# The interface between a minibinder and FliZ

One leucine on a strand of FliZ, a flagellar biosynthesis protein of Enterobacterales, offered a binder both a backbone to pair with and a nonpolar side chain to rest against. A script mutated a 63-residue minibinder directed at this site, building each trial on the best sequence so far, the working design. All structures and binding effects described here were computed, and none was measured.

Target sequence: MPLTPFPSSPAGRRPLSRYLKDFKHAQCCCSHCGRPLDRISLVLDGTLLNRARQAQMERLIDAAGWAALQQGLLALCRFCSDVYCHAQSSRFDIMGFKQYLCEQTDMRHSSIREYVVRLRRLDELLARHTPPSAAYGDLSDRWLAALPQCSQNNYRIALRKYQQYLQFAQAA

Starting binder: MFTEDELFDYFDELLDNGLLEDFYEFSKKQGKKAVDFKGGKFTIFFDDFEEVYIKFQEDKKKR

A model of the two together, with the target as the first chain:
Amino acid sequence: MPLTPFPSSPAGRRPLSRYLKDFKHAQCCCSHCGRPLDRISLVLDGTLLNRARQAQMERLIDAAGWAALQQGLLALCRFCSDVYCHAQSSRFDIMGFKQYLCEQTDMRHSSIREYVVRLRRLDELLARHTPPSAAYGDLSDRWLAALPQCSQNNYRIALRKYQQYLQFAQAA
Amino acid sequence: MFTEDELFDYFDELLDNGLLEDFYEFSKKQGKKAVDFKGGKFTIFFDDFEEVYIKFQEDKKKR
Repeated sequence: MPLTPFPSSPAGRRPLSRYLKDFKHAQCCCSHCGRPLDRISLVLDGTLLNRARQAQMERLIDAAGWAALQQGLLALCRFCSDVYCHAQSSRFDIMGFKQYLCEQTDMRHSSIREYVVRLRRLDELLARHTPPSAAYGDLSDRWLAALPQCSQNNYRIALRKYQQYLQFAQAA
Repeated sequence: MFTEDELFDYFDELLDNGLLEDFYEFSKKQGKKAVDFKGGKFTIFFDDFEEVYIKFQEDKKKR
């Protein structure tokens, strides 16, 4: 128990759950794909989460604390959240790639999901074995050599589709 | 089925009781992603939260 009297809390201090509810209620659609959602995921920066947890233990987050937390907060559908959390890296633009496949090809959703998953898995393998600044080309061949040979071609196809996306994005 | 208000209230209880990390590890053991810490991000997956939270509370009672 703090030794000070119950502090006269400044107007606008609230528990984290109240700020998160208000943010979610203001969102009607996924921030990335725009689909209306019955349920959404909330994604926030881990550093800001640690600050929010400390302020929550003191039972109040003021407006400045919320403004800082809100800058790192996203409301995403389950699919975009899963892709965003696992593929937000400097190596691949996974979200742009997903959107390109959806809008510019006749691929079935299941095929799009598989190509997105393959790039996400390559990003995870790279995070374990190489620095993030590594050049795309030759390092991709090194990573693929570490996979079972029967899987390597599937990943090469995904990388070729990603290159097509990069060429499309450059031409637009 | 939890309402959105209940989901946020239960999340707040996990924070207040210092149980968020235990809940994360429990969710992983269930093969679910009710919350996740990866790539410097924290995520709440609302669809999985209810199932994992109910099991988490039941598991605590067995101890």

That leucine, target L42, initially paired with binder I44 and touched binder F8. The binder's first helix lay along target L16 to K24, its strand ran beside the target strand, and its third helix met target R39 and R78.

## The paired strands and their surroundings

The first trial combined E21R, K41A, F42N and T43S. Binder E21 had formed a salt bridge with target R53, F42 had paired with target L44 and touched L49, and its two neighbours had covered target V43, Y84 and C85. When these mutations were modelled, the complex was destabilized, and no reliable binding mode emerged. Lost nonpolar surface and an arginine facing another arginine were both plausible causes.

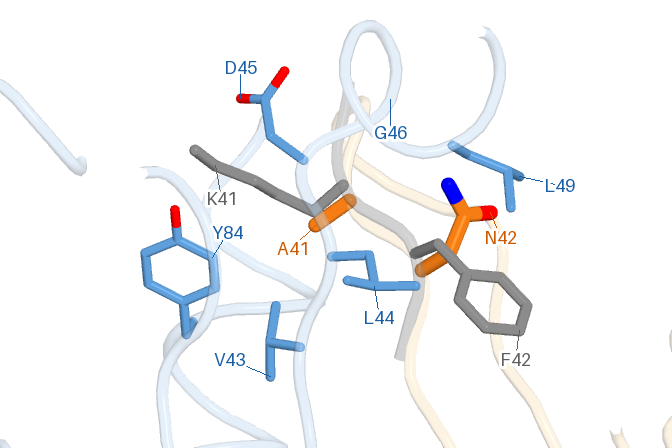
F42N and K41A near target V43, L44, L49 and Y84, with old side chains gray, new ones orange and target residues blue. Dashes in these pictures mark polar contacts in a single prediction; some don't hold up in repeat predictions, and the text doesn't count them.

The second trial introduced D16F and K41E. The aspartate had bonded to target Q56 and R59, and the lysine had rested on target V43 and Y84. The predicted effect was to strengthen binding, and both were carried forward. Binder F16 now lay against target R59, while E41 kept the lysine's contacts and hydrogen-bonded to target Y84, despite the like charge of target D45 nearby. Binder D9 also engaged target S17 and R18, so the gain may have been spread across the interface.

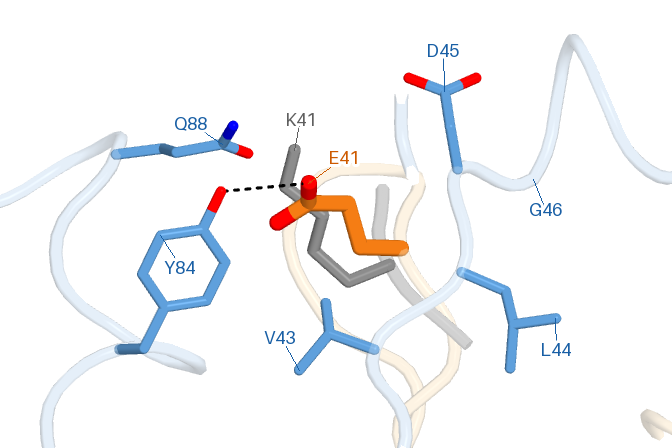
K41E beside target V43, D45 and Y84.

Next came G18P, at a loop glycine that grazed target R53, and F45D, at a ring lying on target S41, R78 and S81. In this binder, the pair reduced predicted binding and left the placement uncertain. Aspartate probably could not replace the ring's broad surface, even beside an arginine, although proline may also have strained the loop.

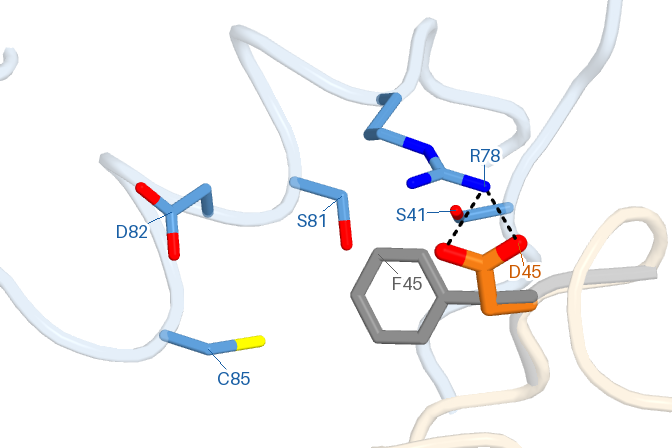
F45D beside target S41, R78 and S81.

## The face of the first helix

The fourth trial made E4H, D9Q, D12Y and E13D. The original acids had all formed salt bridges, the first with target K24, the second with R18 and the others with R59. Given these mutations, the variant was expected to fall far short of the working design in binding. It found no dependable position, perhaps because too much negative charge had been withdrawn from a basic surface.

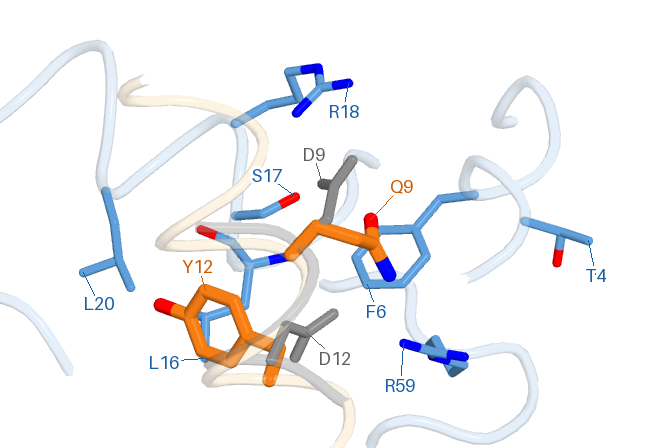
D12Y and D9Q near target F6, S17, R18 and R59.

F8Q, D12P and F45L followed. Binder F8 had nestled among target S17, L20, K21, K24 and L42, D12 had bridged to target R59, and F45 had covered target R78. When the set was modelled, the complex was greatly destabilized and its geometry unresolved. Two aromatic contacts had been altered and a helix-breaking proline introduced, any of which could have been responsible.

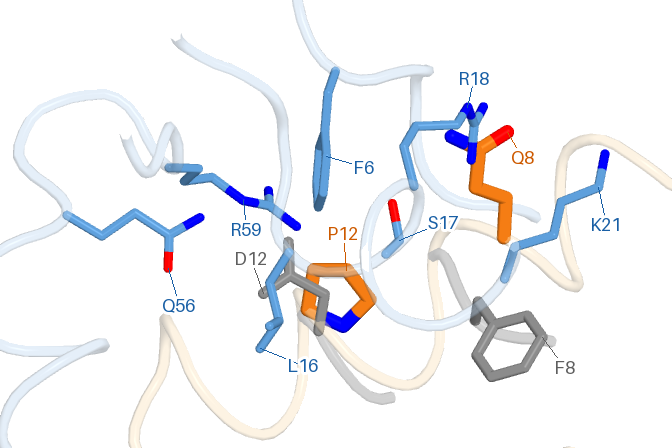
F8Q and D12P near target S17, K21 and R59.

The sixth trial comprised Y10R, E13D, L15P and I44G. Binder Y10 had touched target L3, E13 target R59, and L15 target L49 and R53, while I44 had paired with target L42. The computed effect was to weaken binding severely, with no credible complex. Proline in a helix and glycine in a strand both tend to disrupt structure, so the fold itself may have suffered.

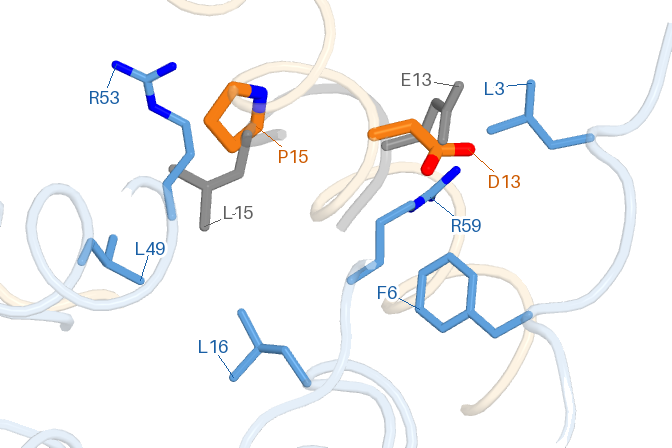
L15P and E13D near target L16, L49, R53 and R59.

## The helix and strand together

The seventh trial made D12S, K38A, F42I and F45Y. Binder D12 had contacted target F6, S17 and R59, K38 target C85, F42 the backbone of target L44, and F45 target S41, R78 and S81. In this binder, the mutations boosted predicted binding and entered the working design. Binder I42 preserved the backbone pairing and reached target L49, Y45 stayed on target R78, and N17 gained a hydrogen bond to target R59; the new serine and alanine made little contact. Isoleucine's preference for strands may have helped, but its contribution was not isolated.

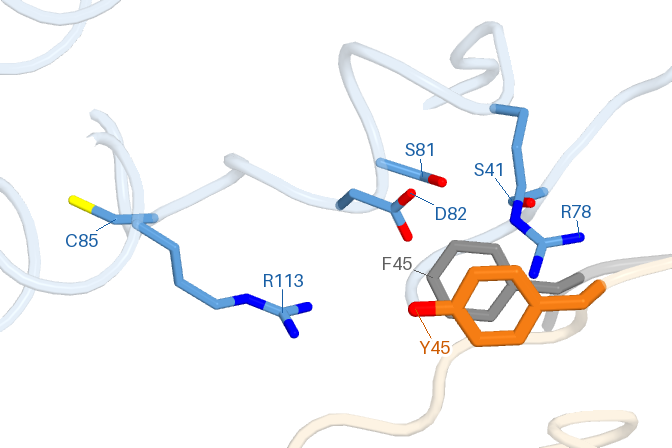
F45Y beside target S41, R78, S81 and D82.

E4D, F16N, Y45F and R63Q were then tested together. Binder E4 had held target K24 and H25, F16 had covered target L16, A52 and R59, Y45 had lain on target R78, and R63 had no lasting partner. The variant was expected to bind far less well than the working design, and could not be placed reliably. Because phenylalanine had already served at position 45, loss of the ring at position 16 seemed the likelier cause.

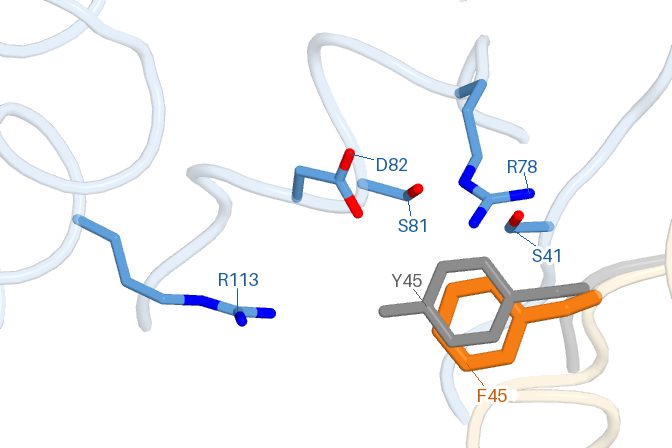
Y45F beside target S41, R78 and D82.

The ninth trial paired S12N, at a serine only skimming target L16 and S17, with E13Q, at a glutamate bridged to target R59. When the pair was modelled, the complex was strongly destabilized. Binder N12 settled on target S17, but Q13 merely brushed target E58, and binder E21 lost its bridge to target R53. The disappearance of these charge pairs probably outweighed the added packing.

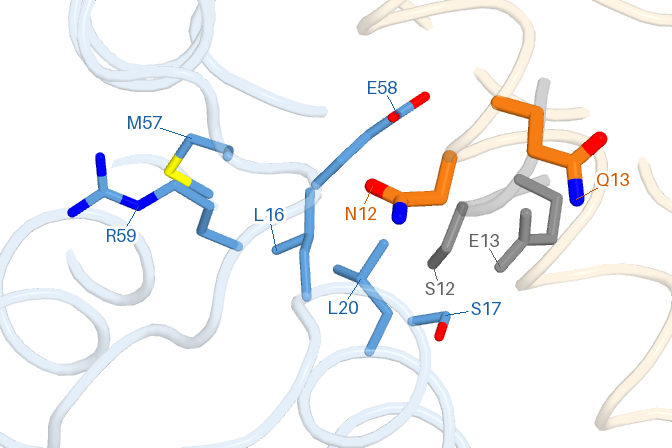
S12N and E13Q near target S17, E58 and R59.

## The third helix and the flanking patches

The tenth trial introduced I44L, F46L and D47E. Binder I44 had paired with target L42, F46 had touched target I40 and L42, and D47 had met target R39 and R78. Their predicted effect was stronger binding, and all were retained. Binder L44 maintained the pairing, L46 lay against target K24 and I40, and E47 formed salt bridges with both arginines. Glutamate's extra reach offered one explanation, though the leucines may also have fitted better.

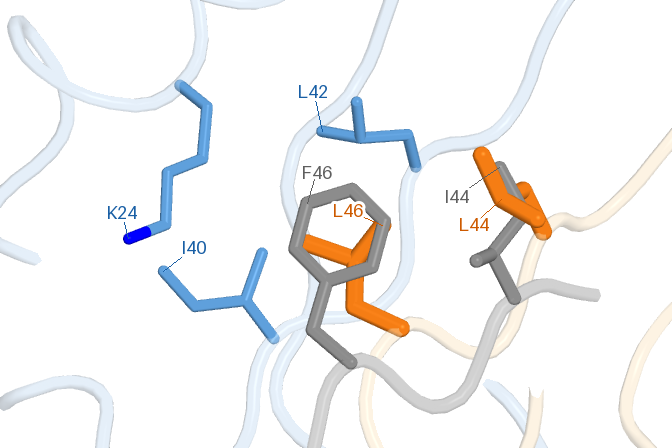
F46L and I44L beside target K24, I40 and L42.

E4Y, D36H and Y45D replaced, respectively, the acid at target K24 and H25, a loop residue without a steady partner, and the ring on target S41 and R78. In this binder, they sharply reduced predicted binding, leaving no well-defined complex. The lost salt bridge and lost ring were the natural suspects, echoing the third and fourth trials.

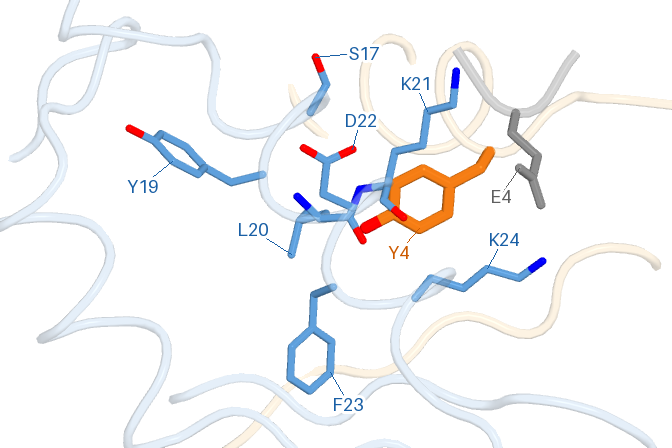
E4Y near target L20, K21 and K24.

The twelfth trial made L15W, D36E, A38D and I42N. Binder L15 had sat among target L48, L49 and A52, A38 on target C85, and I42 on target G46 and L49, while D36 remained free. Given these changes, predicted binding fell far below that of the working design, and the orientation was indeterminate. Tryptophan may have crowded the nonpolar patch around target L49, which polar asparagine would also suit poorly.

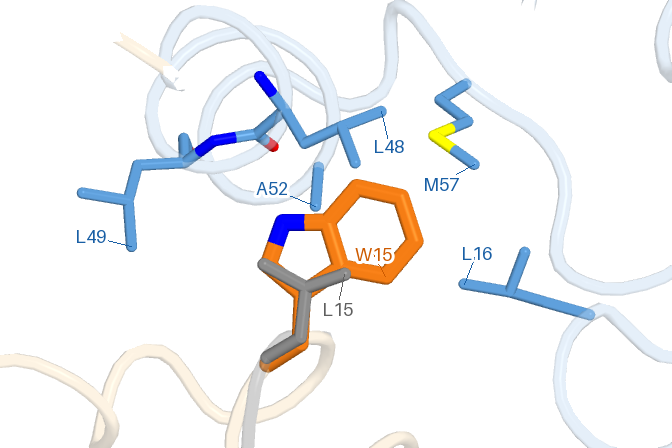
L15W among target L48, L49 and A52.

E4A and L46I came next, at the glutamate bonded to target K24 and H25 and the leucine touching target K24 and I40. When they were modelled, the complex was markedly destabilized, with no trustworthy arrangement. Both bore on the same target lysine, so removing the charge and moving the side-chain branch toward the backbone could each have mattered.

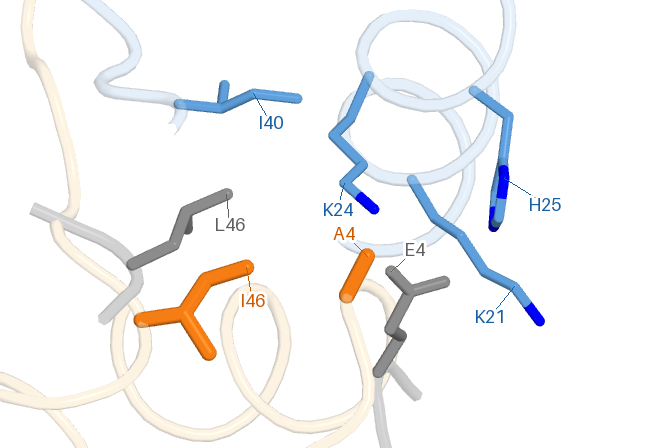
E4A and L46I near target K24, H25 and I40.

The fourteenth trial combined F8H, L15W, E41K and Y45L. Binder F8 had occupied the pocket by target L20 and L42, L15 the patch at target L49, E41 a place on target V43, and Y45 the surface of target S41 and R78. The computed effect was much weaker binding, without interpretable contacts. Several packing sites had changed in size or polarity at once, which probably spoiled the fit.

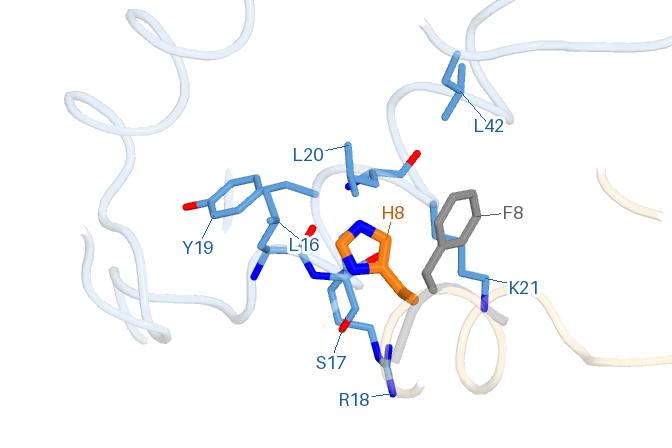
F8H among target S17, L20, K21 and L42.

## The polar rim

The fifteenth trial made E4D, D9E, F37L and T43V. Binder E4 had bonded to target K24 and H25, and D9 to target S17 and R18; F37 had touched target L49, and T43 target C85. In this binder, the set improved predicted binding and was carried forward. Binder D4 and L37 kept their predecessors' partners, E9 retained only target S17, and binder V43 touched target V43 as well as C85. Exchanging a hydroxyl for a methyl group may have suited that nonpolar spot, but other contacts were lost, including a backbone bond to target G46, so the gain was not fully explained.

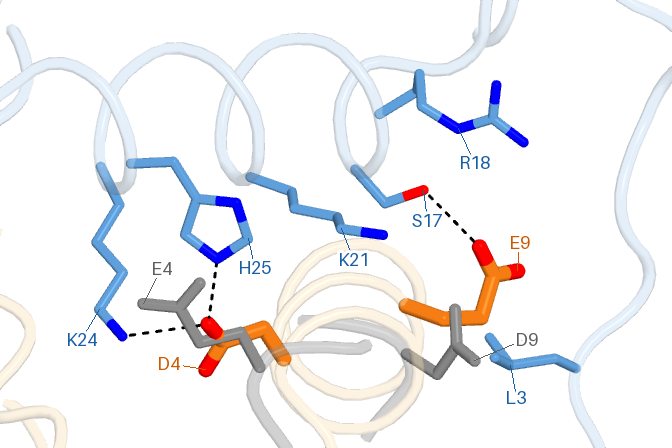
E4D and D9E near target S17, R18, K24 and H25.

F16M, N17I and K33E followed. Binder F16 had spread across target L16, A52 and M57 to R59, N17 had hydrogen-bonded to target R59, and K33 had bridged to target D82. The variant was expected to trail the working design in binding by a wide margin, and adopted no convincing position. Likely causes included a poorer fit to the target loop and repulsion from target D82.

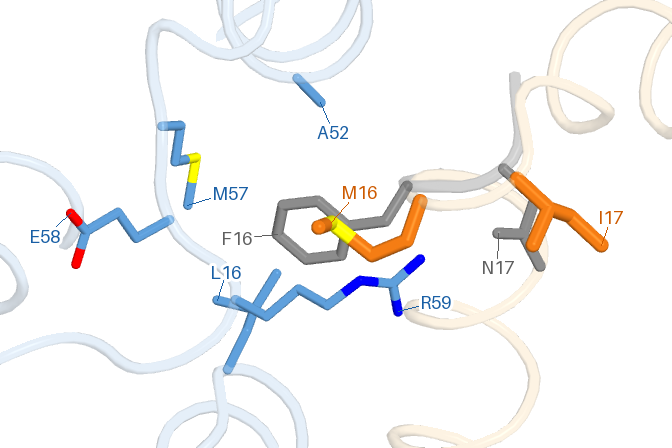
F16M and N17I near target L16, M57 and R59.

The seventeenth trial introduced S12T, F16W and Y45Q. Binder S12 had lightly touched target L16 and S17, F16 had lain against the loop bearing target R59, and Y45 had covered target R78 while hydrogen-bonding to target D82. When these were modelled, the complex lost much of its stability and had no clear geometry. Tryptophan may have been too bulky, and glutamine lacked tyrosine's broad face.

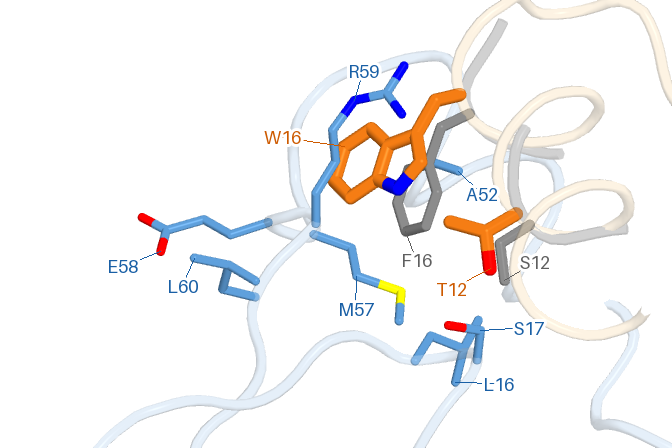
F16W and S12T near target L16, S17, A52 and R59.

E6I, N17Q, G40L and Y45E were tried together. Binder E6 had lacked a stable contact, N17 had bonded to target R59, G40 had grazed target G46, and Y45 had met target S41, R78, S81 and D82. The predicted effect was to weaken binding greatly, and the new contacts could not be assigned. An acid again seemed a poor substitute for the ring, although the loop may also have needed glycine's flexibility.

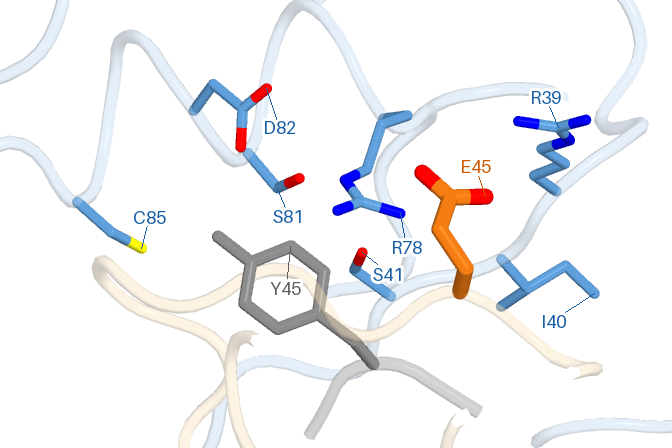
Y45E beside target S41, R78, S81 and D82.

The nineteenth trial made D4L, E9K, K33Q and L46M. Binder D4 had engaged target K24 and H25, E9 target S17, K33 target D82, and L46 target K24 and I40. In this binder, the mutations reduced computed binding drastically, with no secure placement. Removing salt-bridge partners and adding a lysine opposite a basic helix offered a reasonable explanation, leaving methionine's role unknown.

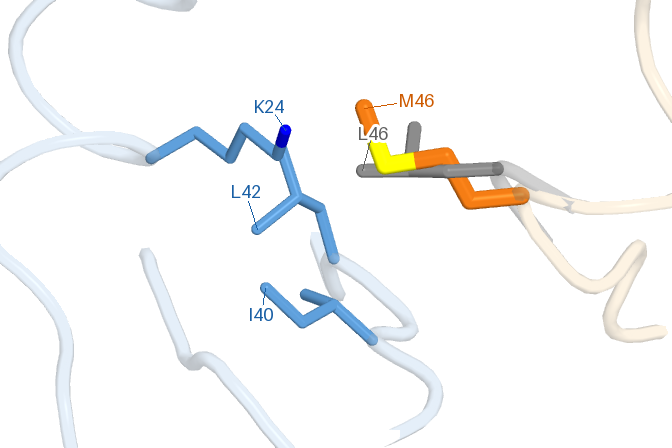
L46M beside target K24, I40 and L42.

## The interface as a whole

The best design came from the fifteenth trial and also carried the mutations of the second, seventh and tenth. It was predicted to bind far better than the starting binder.

Final binder: MFTDDELFEYFSELLFNGLLEDFYEFSKKQGKKAVDLAGGEIVLYLEDFEEVYIKFQEDKKKR

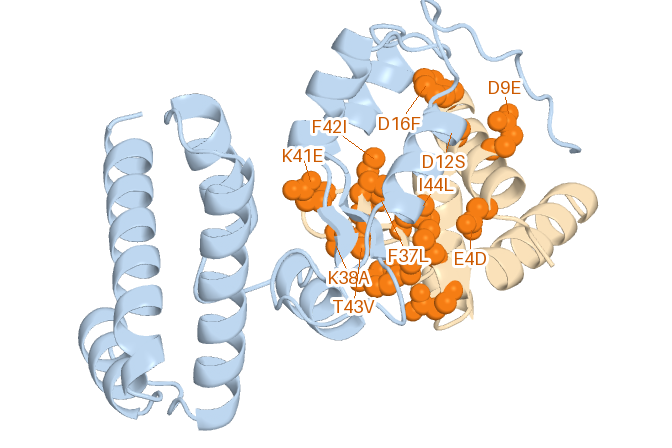
The final complex, with the target pale blue, the binder pale orange and side chains that differ from the start as orange spheres.

The predictions favored a nonpolar binder strand, I42, V43 and L44, paired through its backbone with target L42 and L44. Beside it they favored an aromatic residue at binder position 45 over target R78, and leucine at 46 against target K24 and I40. On the first helix, the preferred packing residues were F8 by target L20 and L42, L15 by target L49, and F16 against the loop bearing target R59.

Around this core, the predictions favored complementary charges: acids at binder position 4 for target K24, at 13 for R59, at 21 for R53, at 41 for K98 and at 47 and 48 for R78, with lysine at 33 for target D82. They disfavored variants that removed the acid at 4 or 13, lost the ring at 45, replaced phenylalanine at 8 or 16, or placed tryptophan at 15, asparagine at 42 or proline in the first helix. Since every trial changed several residues, these preferences remained inferences from combinations.